The target is a leucine-rich repeat-containing domain protein from Rhabditida, possibly a single domain of it.

Target sequence: MYSLEYLDLRNNAIETVESVYPLGSLPCLEALYLKGNPVRKVVEYRTRLLEAFGERNWEVRLDGKAPDDRERDTVRLRLALRRAREEKEEKERKRREKIEEKIRRCY

Starting antibody Fv, numbered sequentially along each chain: VH: EVQLVESGGGLVQPGGSLRLSCAASGFTFRFHHFHWVRQAPGKGLEWVAYIDVIEGTTYYADSVKGRFTISADTSKNTAYLQMNSLRAEDTAVYYCARIARRLRYGYNTFKYWGQGTLVTVSS VL: DIQMTQSPSSLSASVGDRVTITCRASQSISDFLAWYQQKPGKAPKLLIYSASTLLSGVPSRFSGSRSGTDFTLTISSLQPEDFATYYCQQATSSPITTFGQGTKVEIK

This is the structural model for those sequences.
């Protein structure tokens, strides 16, 4: 599975981007086919799925079509916003852990 | 290893028809995009046709539109070029080419080529 | 349609010479240009993709560059095996693609 380059999932009952989101972690996947699945009706289906591939998003063809410039820009923006949120949450978690450690040391 | 082998070339009269074959091996045929590229004797390369095997999407050069049909048969791992209403200017070596799949090589860069098959249209 | 204007149509050079071939696109194609080498009786062989990236196994004496819509293939020190015809190709996301008319590099 880790060397998988092509995956044909056409004509199945896949309904959500979430259910196929883990495919974005496959490092060699370059072509994914989902035609004939309900998930293709999801608003912004292509860009939401391309987001799962992270920095490789421009290297994947969905149903034979490479990402266009607008799709790539949309995905790039969403990835940047996600990173900003994750950094803020990590700083807050570390700050909370520091406070909890200081309290523990008083006792 | 990737191999593309063209066949079906020959001598044909103007107005005649000919079907070229491109037999493919060394990769999973249905996941790939194929092109035909031709080269008239002593001349440069001219793109002719394209197919996305799974999606069935095709495109043609204006010079052959309406006369040529590209197709694929996944059970035989073979792409075809049906050439109808042939003209003298269709005389060329016809190459089958497959793109370099990975988008970092660009979108339609031809890494793999067959040996070519000669089509001669002459009365 | 994107037209590719390649120059010169032919050139004569000696082993060791620096050779430069140019290709101009009729509109912007970003870096989506490929270079091919073809020897008589053989299929074309990909040398360079994305304007400047050498395919693995291509000698380092080959290089490609871009300035706007002008693209250049350079052979820094011509070798006997480099006498061939060279083609540029616009290789954008459209499957409809075009080649330059070719440059024949001949022994002087």
């Amino acid at each position: 599975m880790y060397s998988l380059e092509y995956l044909d999932l056409r004509n199945n009952a896949i309904e959500t981007v979430e259910s196929v989101y883990p495919l974005g972690s496959l490092p060699c996947l370059e072509a994914l086919y989902l035609k004939g699945n309900p998930v293709r009706k999801v608003v912004e289906y292509r860009t939401r799925l391309l987001e799962a591939f992270g920095e490789r998003n421009w290297e994947v063809r969905l149903d034979g079509k490479a990402p266009d410039d607008r799709e790539r820009d949309t995905v790039r923006l969403r990835l940047a916003l996600r990173r900003a949120r994750e950094e803020k949450e990590e700083k807050e978690r570390k700050r909370r852990e520091k406070i909890e450690e200081k309290i523990r040391r008083c006792y | 290893e990737v191999q593309l082998v063209e066949s079906g070339g020959g001598l044909v009269q103007p107005g005649g028809s000919l079907r070229l074959s491109c037999a493919a091996s060394g990769f999973t045929f249905r996941f790939h995009h194929f092109h035909w590229v031709r080269q008239a004797p002593g001349k440069g390369l001219e793109w002719v046709a394209y197919i996305d095997v799974i999606e069935g999407t095709t495109y043609y050069a204006d010079s052959v539109k309406g006369r040529f049909t590209i197709s694929a048969d996944t059970s035989k791992n073979t792409a075809y070029l049906q050439m109808n209403s042939l003209r003298a200017e269709d005389t060329a070596v016809y190459y089958c080419a497959r793109i370099a799949r990975r988008l970092r090589y660009g979108y339609n860069t031809f890494k793999y080529w067959g040996q070519g098959t000669l089509v001669t249209v002459s009365s | 349609d994107i037209q590719m204007t390649q120059s010169p149509s032919s050139l004569s050079a000696s082993v060791g010479d620096r050779v430069t071939i140019t290709c101009r696109a009729s509109q912007s194609i970003s870096d989506f240009l490929a270079w091919y080498q073809q020897k008589p009786g053989k299929a074309p062989k990909l040398l360079i993709y994305s304007a400047s990236t050498l395919l693995s196994g291509v000698p380092s004496r080959f290089s490609g560059s871009r300035s706007g819509t002008d693209f250049t293939l350079t052979i820094s020190s011509l070798q006997p095996e480099d006498f061939a015809t060279y083609y540029c190709q616009q290789a954008t996301s459209s499957p409809i693609t075009t080649f330059g008319q070719g440059t024949k590099v001949e022994i002087k």

All structures and binding outcomes here are computed, not measured.

For the variant combining heavy-chain His33Tyr, Arg101Leu and Arg102Lys, predicted affinity falls sharply relative to the starting design. Originally, His33 grazes target Arg61 and Gly64, Arg101 rests on target Tyr6 and hydrogen-bonds through backbone to Arg61, and Arg102 forms salt bridges with target Glu5 and Glu30. The variant has no reliable placement, and no single mutation can be blamed.

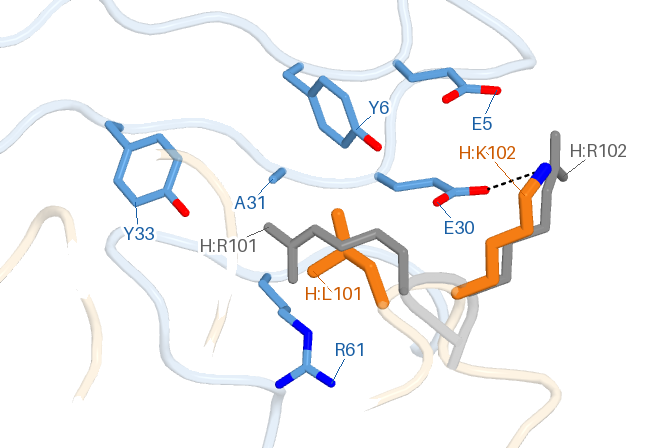
Heavy-chain Arg101Leu and Arg102Lys near target Glu5, Tyr6, Glu30 and Arg61, with old side chains gray, new ones orange and target residues blue. Each close-up shows one of several predicted models, with close polar atoms joined by dashes; only those that persist from model to model count as bonds in the text.

With heavy-chain Tyr107Asp introduced in CDR-H3, predicted affinity drops steeply. The tyrosine lies against target Ala66 and makes a backbone hydrogen bond with target Arg61. The variant's pose is uncertain, but a short, charged side chain probably cannot replace the ring's packing.

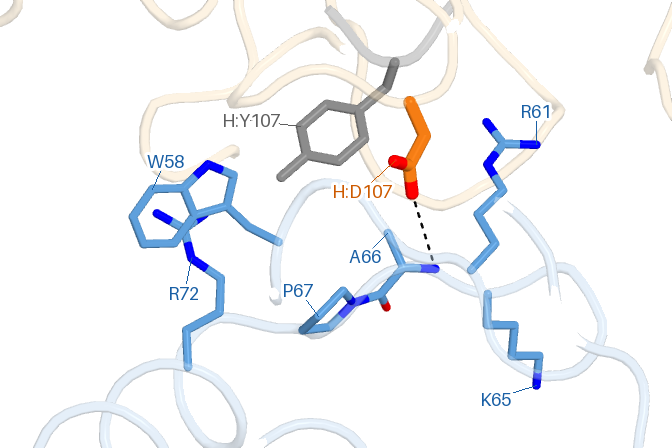
Heavy-chain Tyr107Asp near target Trp58, Arg61 and Ala66.

Together, heavy-chain Phe31Leu, Ile54Val and Arg101Lys make predicted binding much weaker. Phe31 covers target Tyr6, Asp8 and Tyr33, while Ile54 meets target Arg10 and Tyr33. All three replacements are smaller and may jointly thin the packing, though no dependable complex emerges to show this.

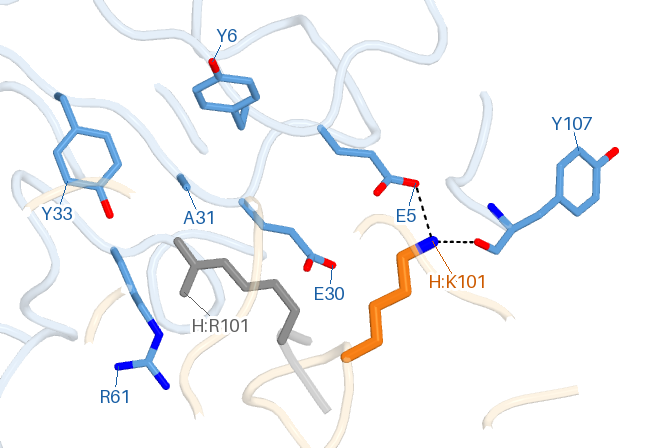
Heavy-chain Arg101Lys near target Glu5, Tyr6, Glu30 and Arg61.

Swapping in heavy-chain His33Lys leaves a far weaker predicted binder. This CDR-H1 histidine only brushes target Arg61 and Gly64. The lysine cannot be placed with confidence, but its positive charge would plausibly repel that arginine.

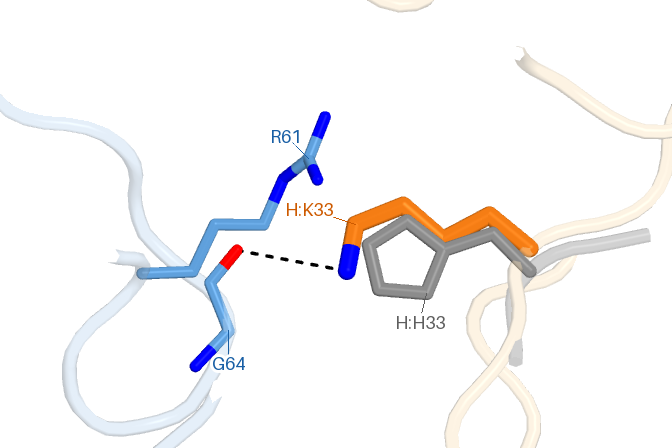
Heavy-chain His33Lys beside target Arg61 and Gly64.

For the heavy-chain Leu103Arg variant, computed affinity falls a long way. The CDR-H3 leucine nestles among target Glu59, Val60, Arg61 and Ala66. No trustworthy pose results, perhaps because a long, cationic side chain fits poorly into this spot beside Arg61.

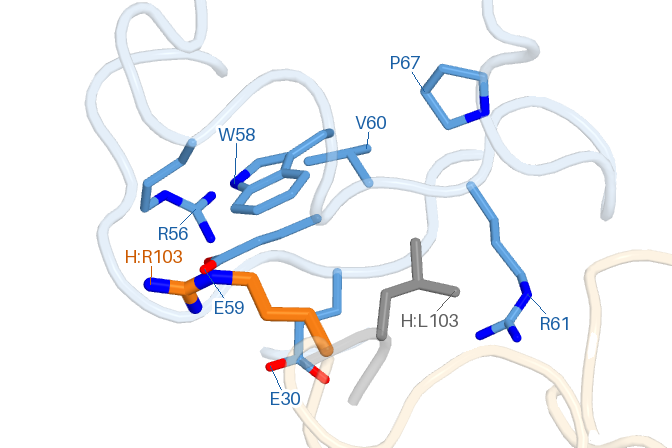
Heavy-chain Leu103Arg, laid onto the earlier design's pose, near target Glu59, Val60 and Arg61.

With heavy-chain Glu55Trp introduced in CDR-H2, predicted affinity declines heavily. The glutamate forms a salt bridge with target Lys35, despite lying against the similarly charged Asp63. The variant's binding mode is unresolved, but losing the ion pair and adding bulk likely outweigh any relief from repulsion.

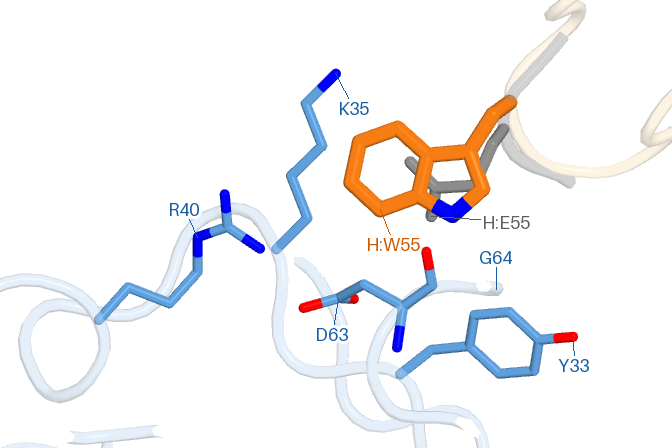
Heavy-chain Glu55Trp near target Lys35 and Asp63.

Heavy-chain Ile99Pro makes modelled binding much weaker, and the complex becomes ill defined. Ile99 has only marginal contact with target Arg61, so the contacts do not explain the loss. Proline restricts the backbone and may alter CDR-H3 in this sequence context.

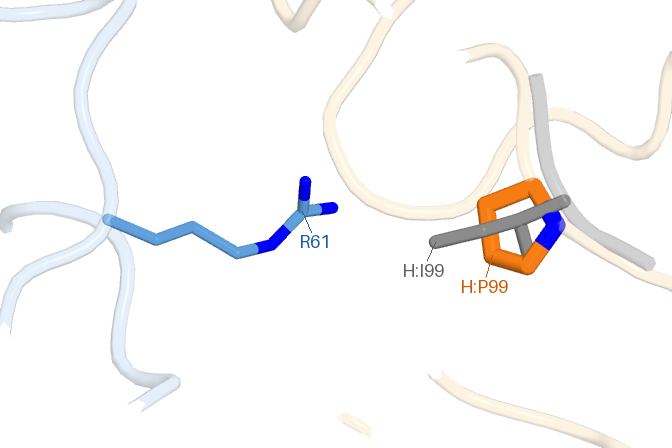
Heavy-chain Ile99Pro near target Arg61.

Swapping in heavy-chain Asp52Glu gives a stronger predicted binder. The CDR-H2 aspartate hardly reaches target Gly64, whereas glutamate sits against it and hydrogen-bonds to target Tyr33. The extra methylene apparently supplies the necessary reach. Heavy-chain Arg101 also gains a salt bridge with target Glu5 and escapes its close approach to Arg61. This variant replaces the starting sequence as the best design so far.

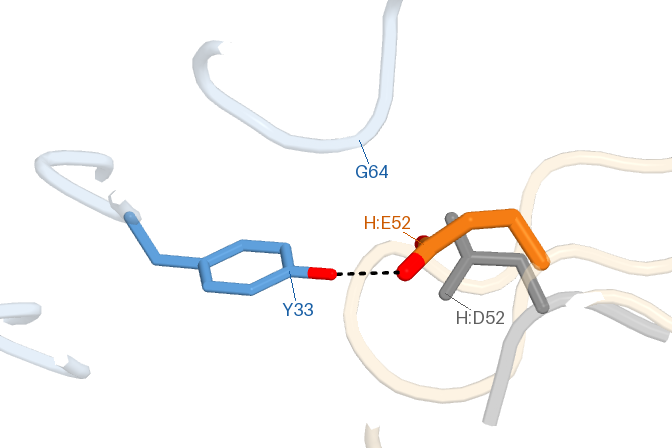
Heavy-chain Asp52Glu with target Tyr33 and Gly64.

For the heavy-chain Arg104Ser variant, predicted affinity stays about level with the best design so far. Arginine leans on target Trp58 and forms a salt bridge with Glu59, while serine keeps only a faint touch on Trp58. Those contacts seem to add little, and the mutation is not kept.

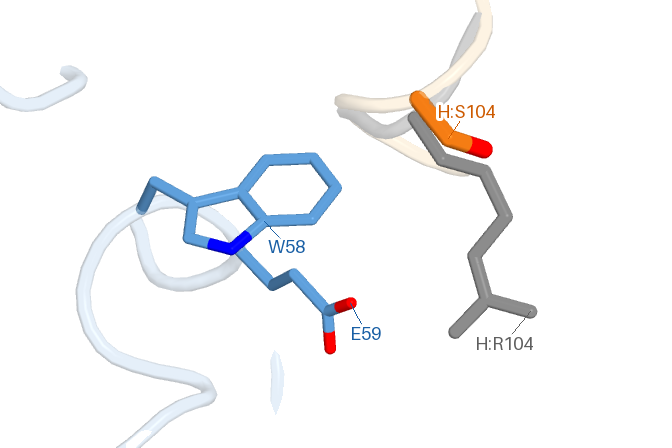
Heavy-chain Arg104Ser near target Trp58 and Glu59.

With heavy-chain Arg101Ile introduced, computed affinity holds roughly steady. Salt bridges to target Glu5 and Glu30 disappear, but isoleucine preserves the Tyr6 contact and the backbone hydrogen bond to Arg61. Both it and heavy-chain His33 now press against target Arg61, which may compensate. Arg101 is retained, although its charge appears dispensable.

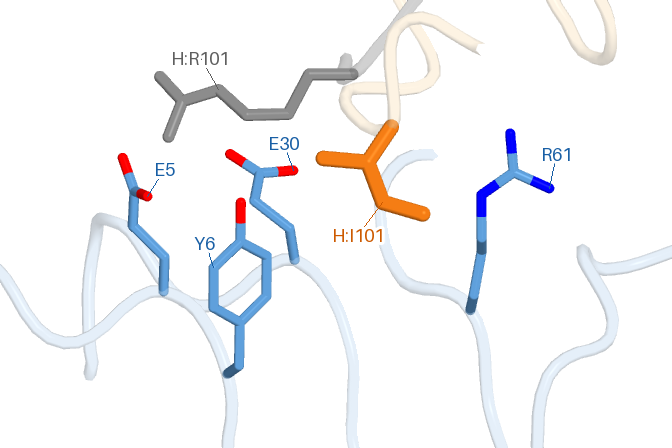
Heavy-chain Arg101Ile among target Glu5, Tyr6, Glu30 and Arg61.

Heavy-chain His33Gln makes predicted binding stronger. Glutamine settles against target Arg61, which histidine only skims. A flexible, neutral amide plausibly suits this neighbor better than lysine's positive charge. Elsewhere, heavy-chain Tyr107 trades its hydrogen bond with Arg61 for one to the backbone of target Trp58, and heavy-chain Leu103 leaves target Ala66. Gln33 joins Glu52 in the best design so far.

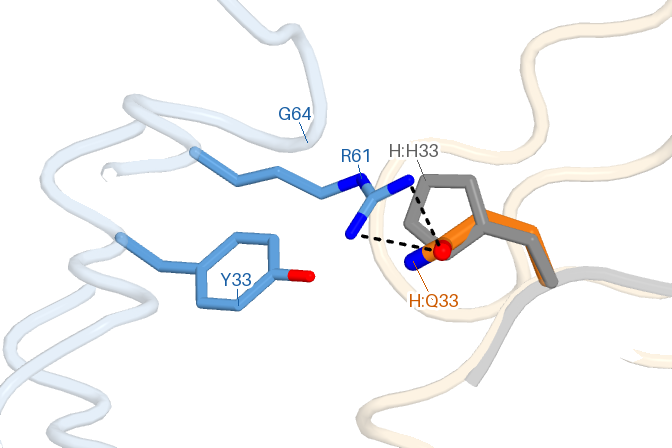
Heavy-chain His33Gln near target Tyr33, Arg61 and Gly64.

Swapping in heavy-chain Phe31Leu alone yields a weaker predicted binder. Phenylalanine spans target Tyr6, Asp8 and Tyr33, but leucine reaches only Tyr6. Heavy-chain Arg30 also gives up its salt bridge with target Asp8 and contacts Tyr6 instead. The broad aromatic ring seems better suited to covering these strand residues, and Phe31 stays.

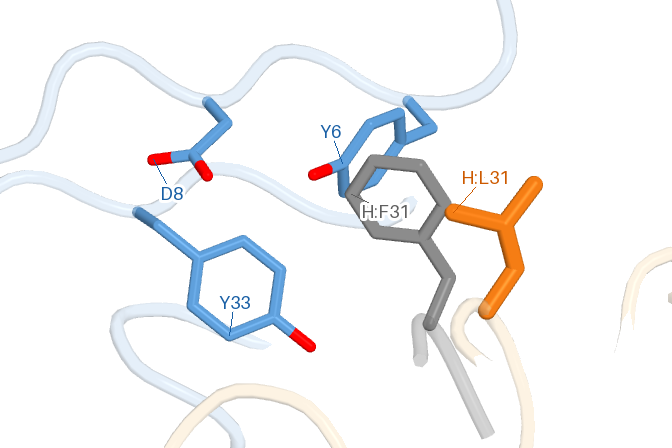
Heavy-chain Phe31Leu against target Tyr6, Asp8 and Tyr33.

For the variant combining heavy-chain Ile54Leu, Ile99Pro and Gly106Ala, predicted affinity rises. Leu54 keeps isoleucine's contacts with target Arg10 and Tyr33, adding packing on Asp8 and a backbone hydrogen bond with Arg10. Heavy-chain Glu55 regains its salt bridge with target Lys35, while heavy-chain Arg30 loses its own with Asp8. Neither Pro99 nor Ala106 touches the target consistently, though both could reshape CDR-H3. The gain cannot be assigned to one mutation, and the contacts do not reveal why proline, damaging alone earlier, is tolerated here. All three enter the best design so far.

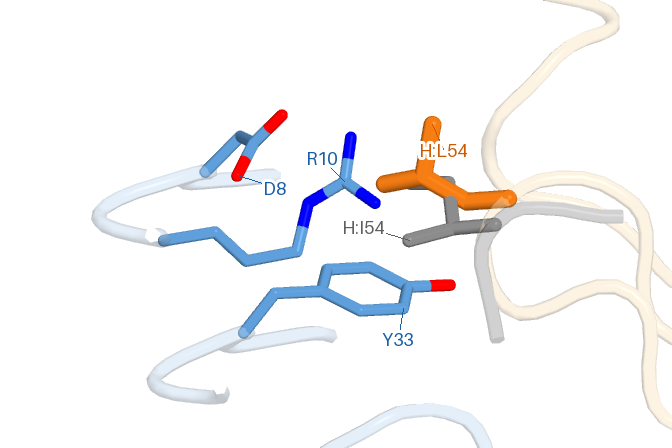
Heavy-chain Ile54Leu with target Asp8, Arg10 and Tyr33.

With heavy-chain Gln33His, Arg101Tyr and Arg102Gly introduced, predicted affinity falls sharply. Beforehand, Gln33 hydrogen-bonds to target Arg61 and Arg101 touches target Glu30. Arg102 forms a salt bridge with target Glu59, hydrogen-bonds to the Pro27 backbone and lies along Cys28 and Glu30. The variant lacks a credible pose. Undoing a favorable mutation and removing the Arg102 side chain may both contribute, and the set is discarded.

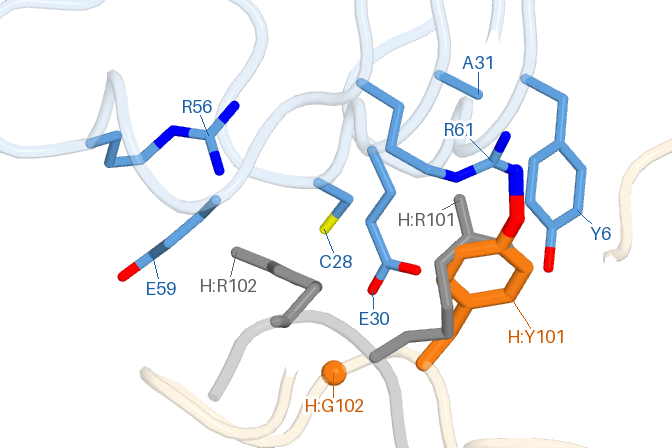
Heavy-chain Arg101Tyr and Arg102Gly near target Cys28, Glu30, Glu59 and Arg61.

Heavy-chain Glu55Arg makes computed binding far weaker, with no settled arrangement on the target. Glutamate rests on target Tyr33 and pairs with Lys35. Arginine might complement target Asp63 but would repel Lys35. As with tryptophan, the loss suggests that the Lys35 salt bridge matters more, so Glu55 remains.

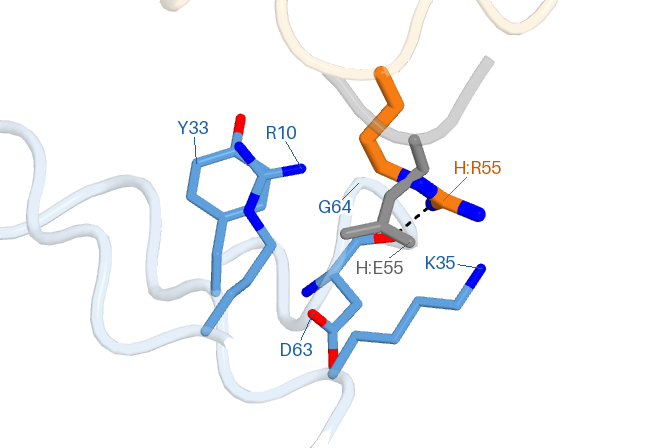
Heavy-chain Glu55Arg near target Tyr33, Lys35 and Asp63.

Swapping in heavy-chain Thr109Ser leaves an about equally good predicted binder. Neither residue at this CDR-H3 position makes lasting contact with the target. Heavy-chain Arg102 gains a salt bridge with target Glu5, and heavy-chain Tyr107 exchanges contacts with target Arg61 and Pro67 for a hydrogen bond to Arg72, without clear net benefit. Thr109 is kept.

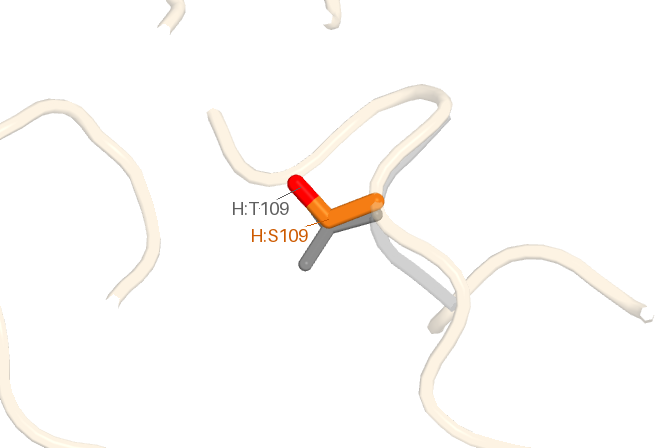
Heavy-chain Thr109Ser, with no target residue close enough to be drawn.

The best design overall carries heavy-chain His33Gln, Asp52Glu, Ile54Leu, Ile99Pro and Gly106Ala. It is predicted to bind far better than the starting design, although its modelled interface is only moderately confident.

Final sequence: VH: EVQLVESGGGLVQPGGSLRLSCAASGFTFRFHQFHWVRQAPGKGLEWVAYIEVLEGTTYYADSVKGRFTISADTSKNTAYLQMNSLRAEDTAVYYCARPARRLRYAYNTFKYWGQGTLVTVSS VL: DIQMTQSPSSLSASVGDRVTITCRASQSISDFLAWYQQKPGKAPKLLIYSASTLLSGVPSRFSGSRSGTDFTLTISSLQPEDFATYYCQQATSSPITTFGQGTKVEIK

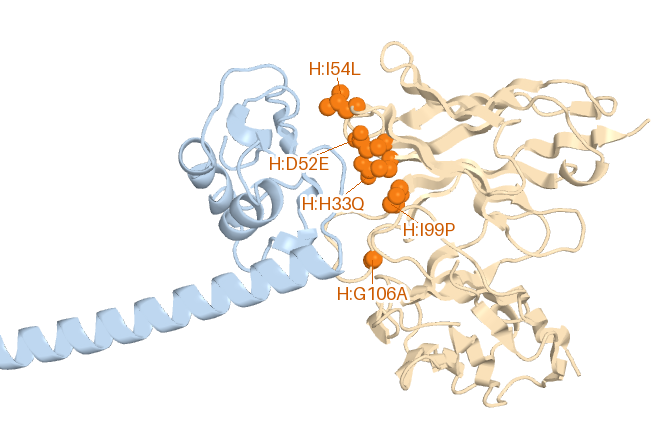
The final complex, with the target pale blue, the binder pale orange and side chains that differ from the start shown as orange spheres.

The predictions favor an interface carried by the heavy chain, with light-chain Phe32 adding a contact to target Arg72. Target Tyr6, Asp8 and Tyr33 are best covered by an aromatic ring at heavy-chain 31, with leucine at 54 alongside in the best combination. Heavy-chain 52 favors a glutamate long enough to reach target Tyr33, heavy-chain 55 an acid facing target Lys35, and heavy-chain 33 a neutral amide beside target Arg61.

In CDR-H3, the predictions favor keeping Leu103, despite its lack of steady contacts in the final model, and Tyr107, which lies against target Trp58, Ala66 and Pro67. Arg102 contacts target Glu30 and Glu59 but is never changed alone, while positions 101, 104 and 109 each tolerate a substitution. The changes to avoid are positive charge at heavy-chain 33 or 103, tryptophan or arginine at 55, leucine at 31, aspartate at 107, and proline at 99 outside the context that accommodates it.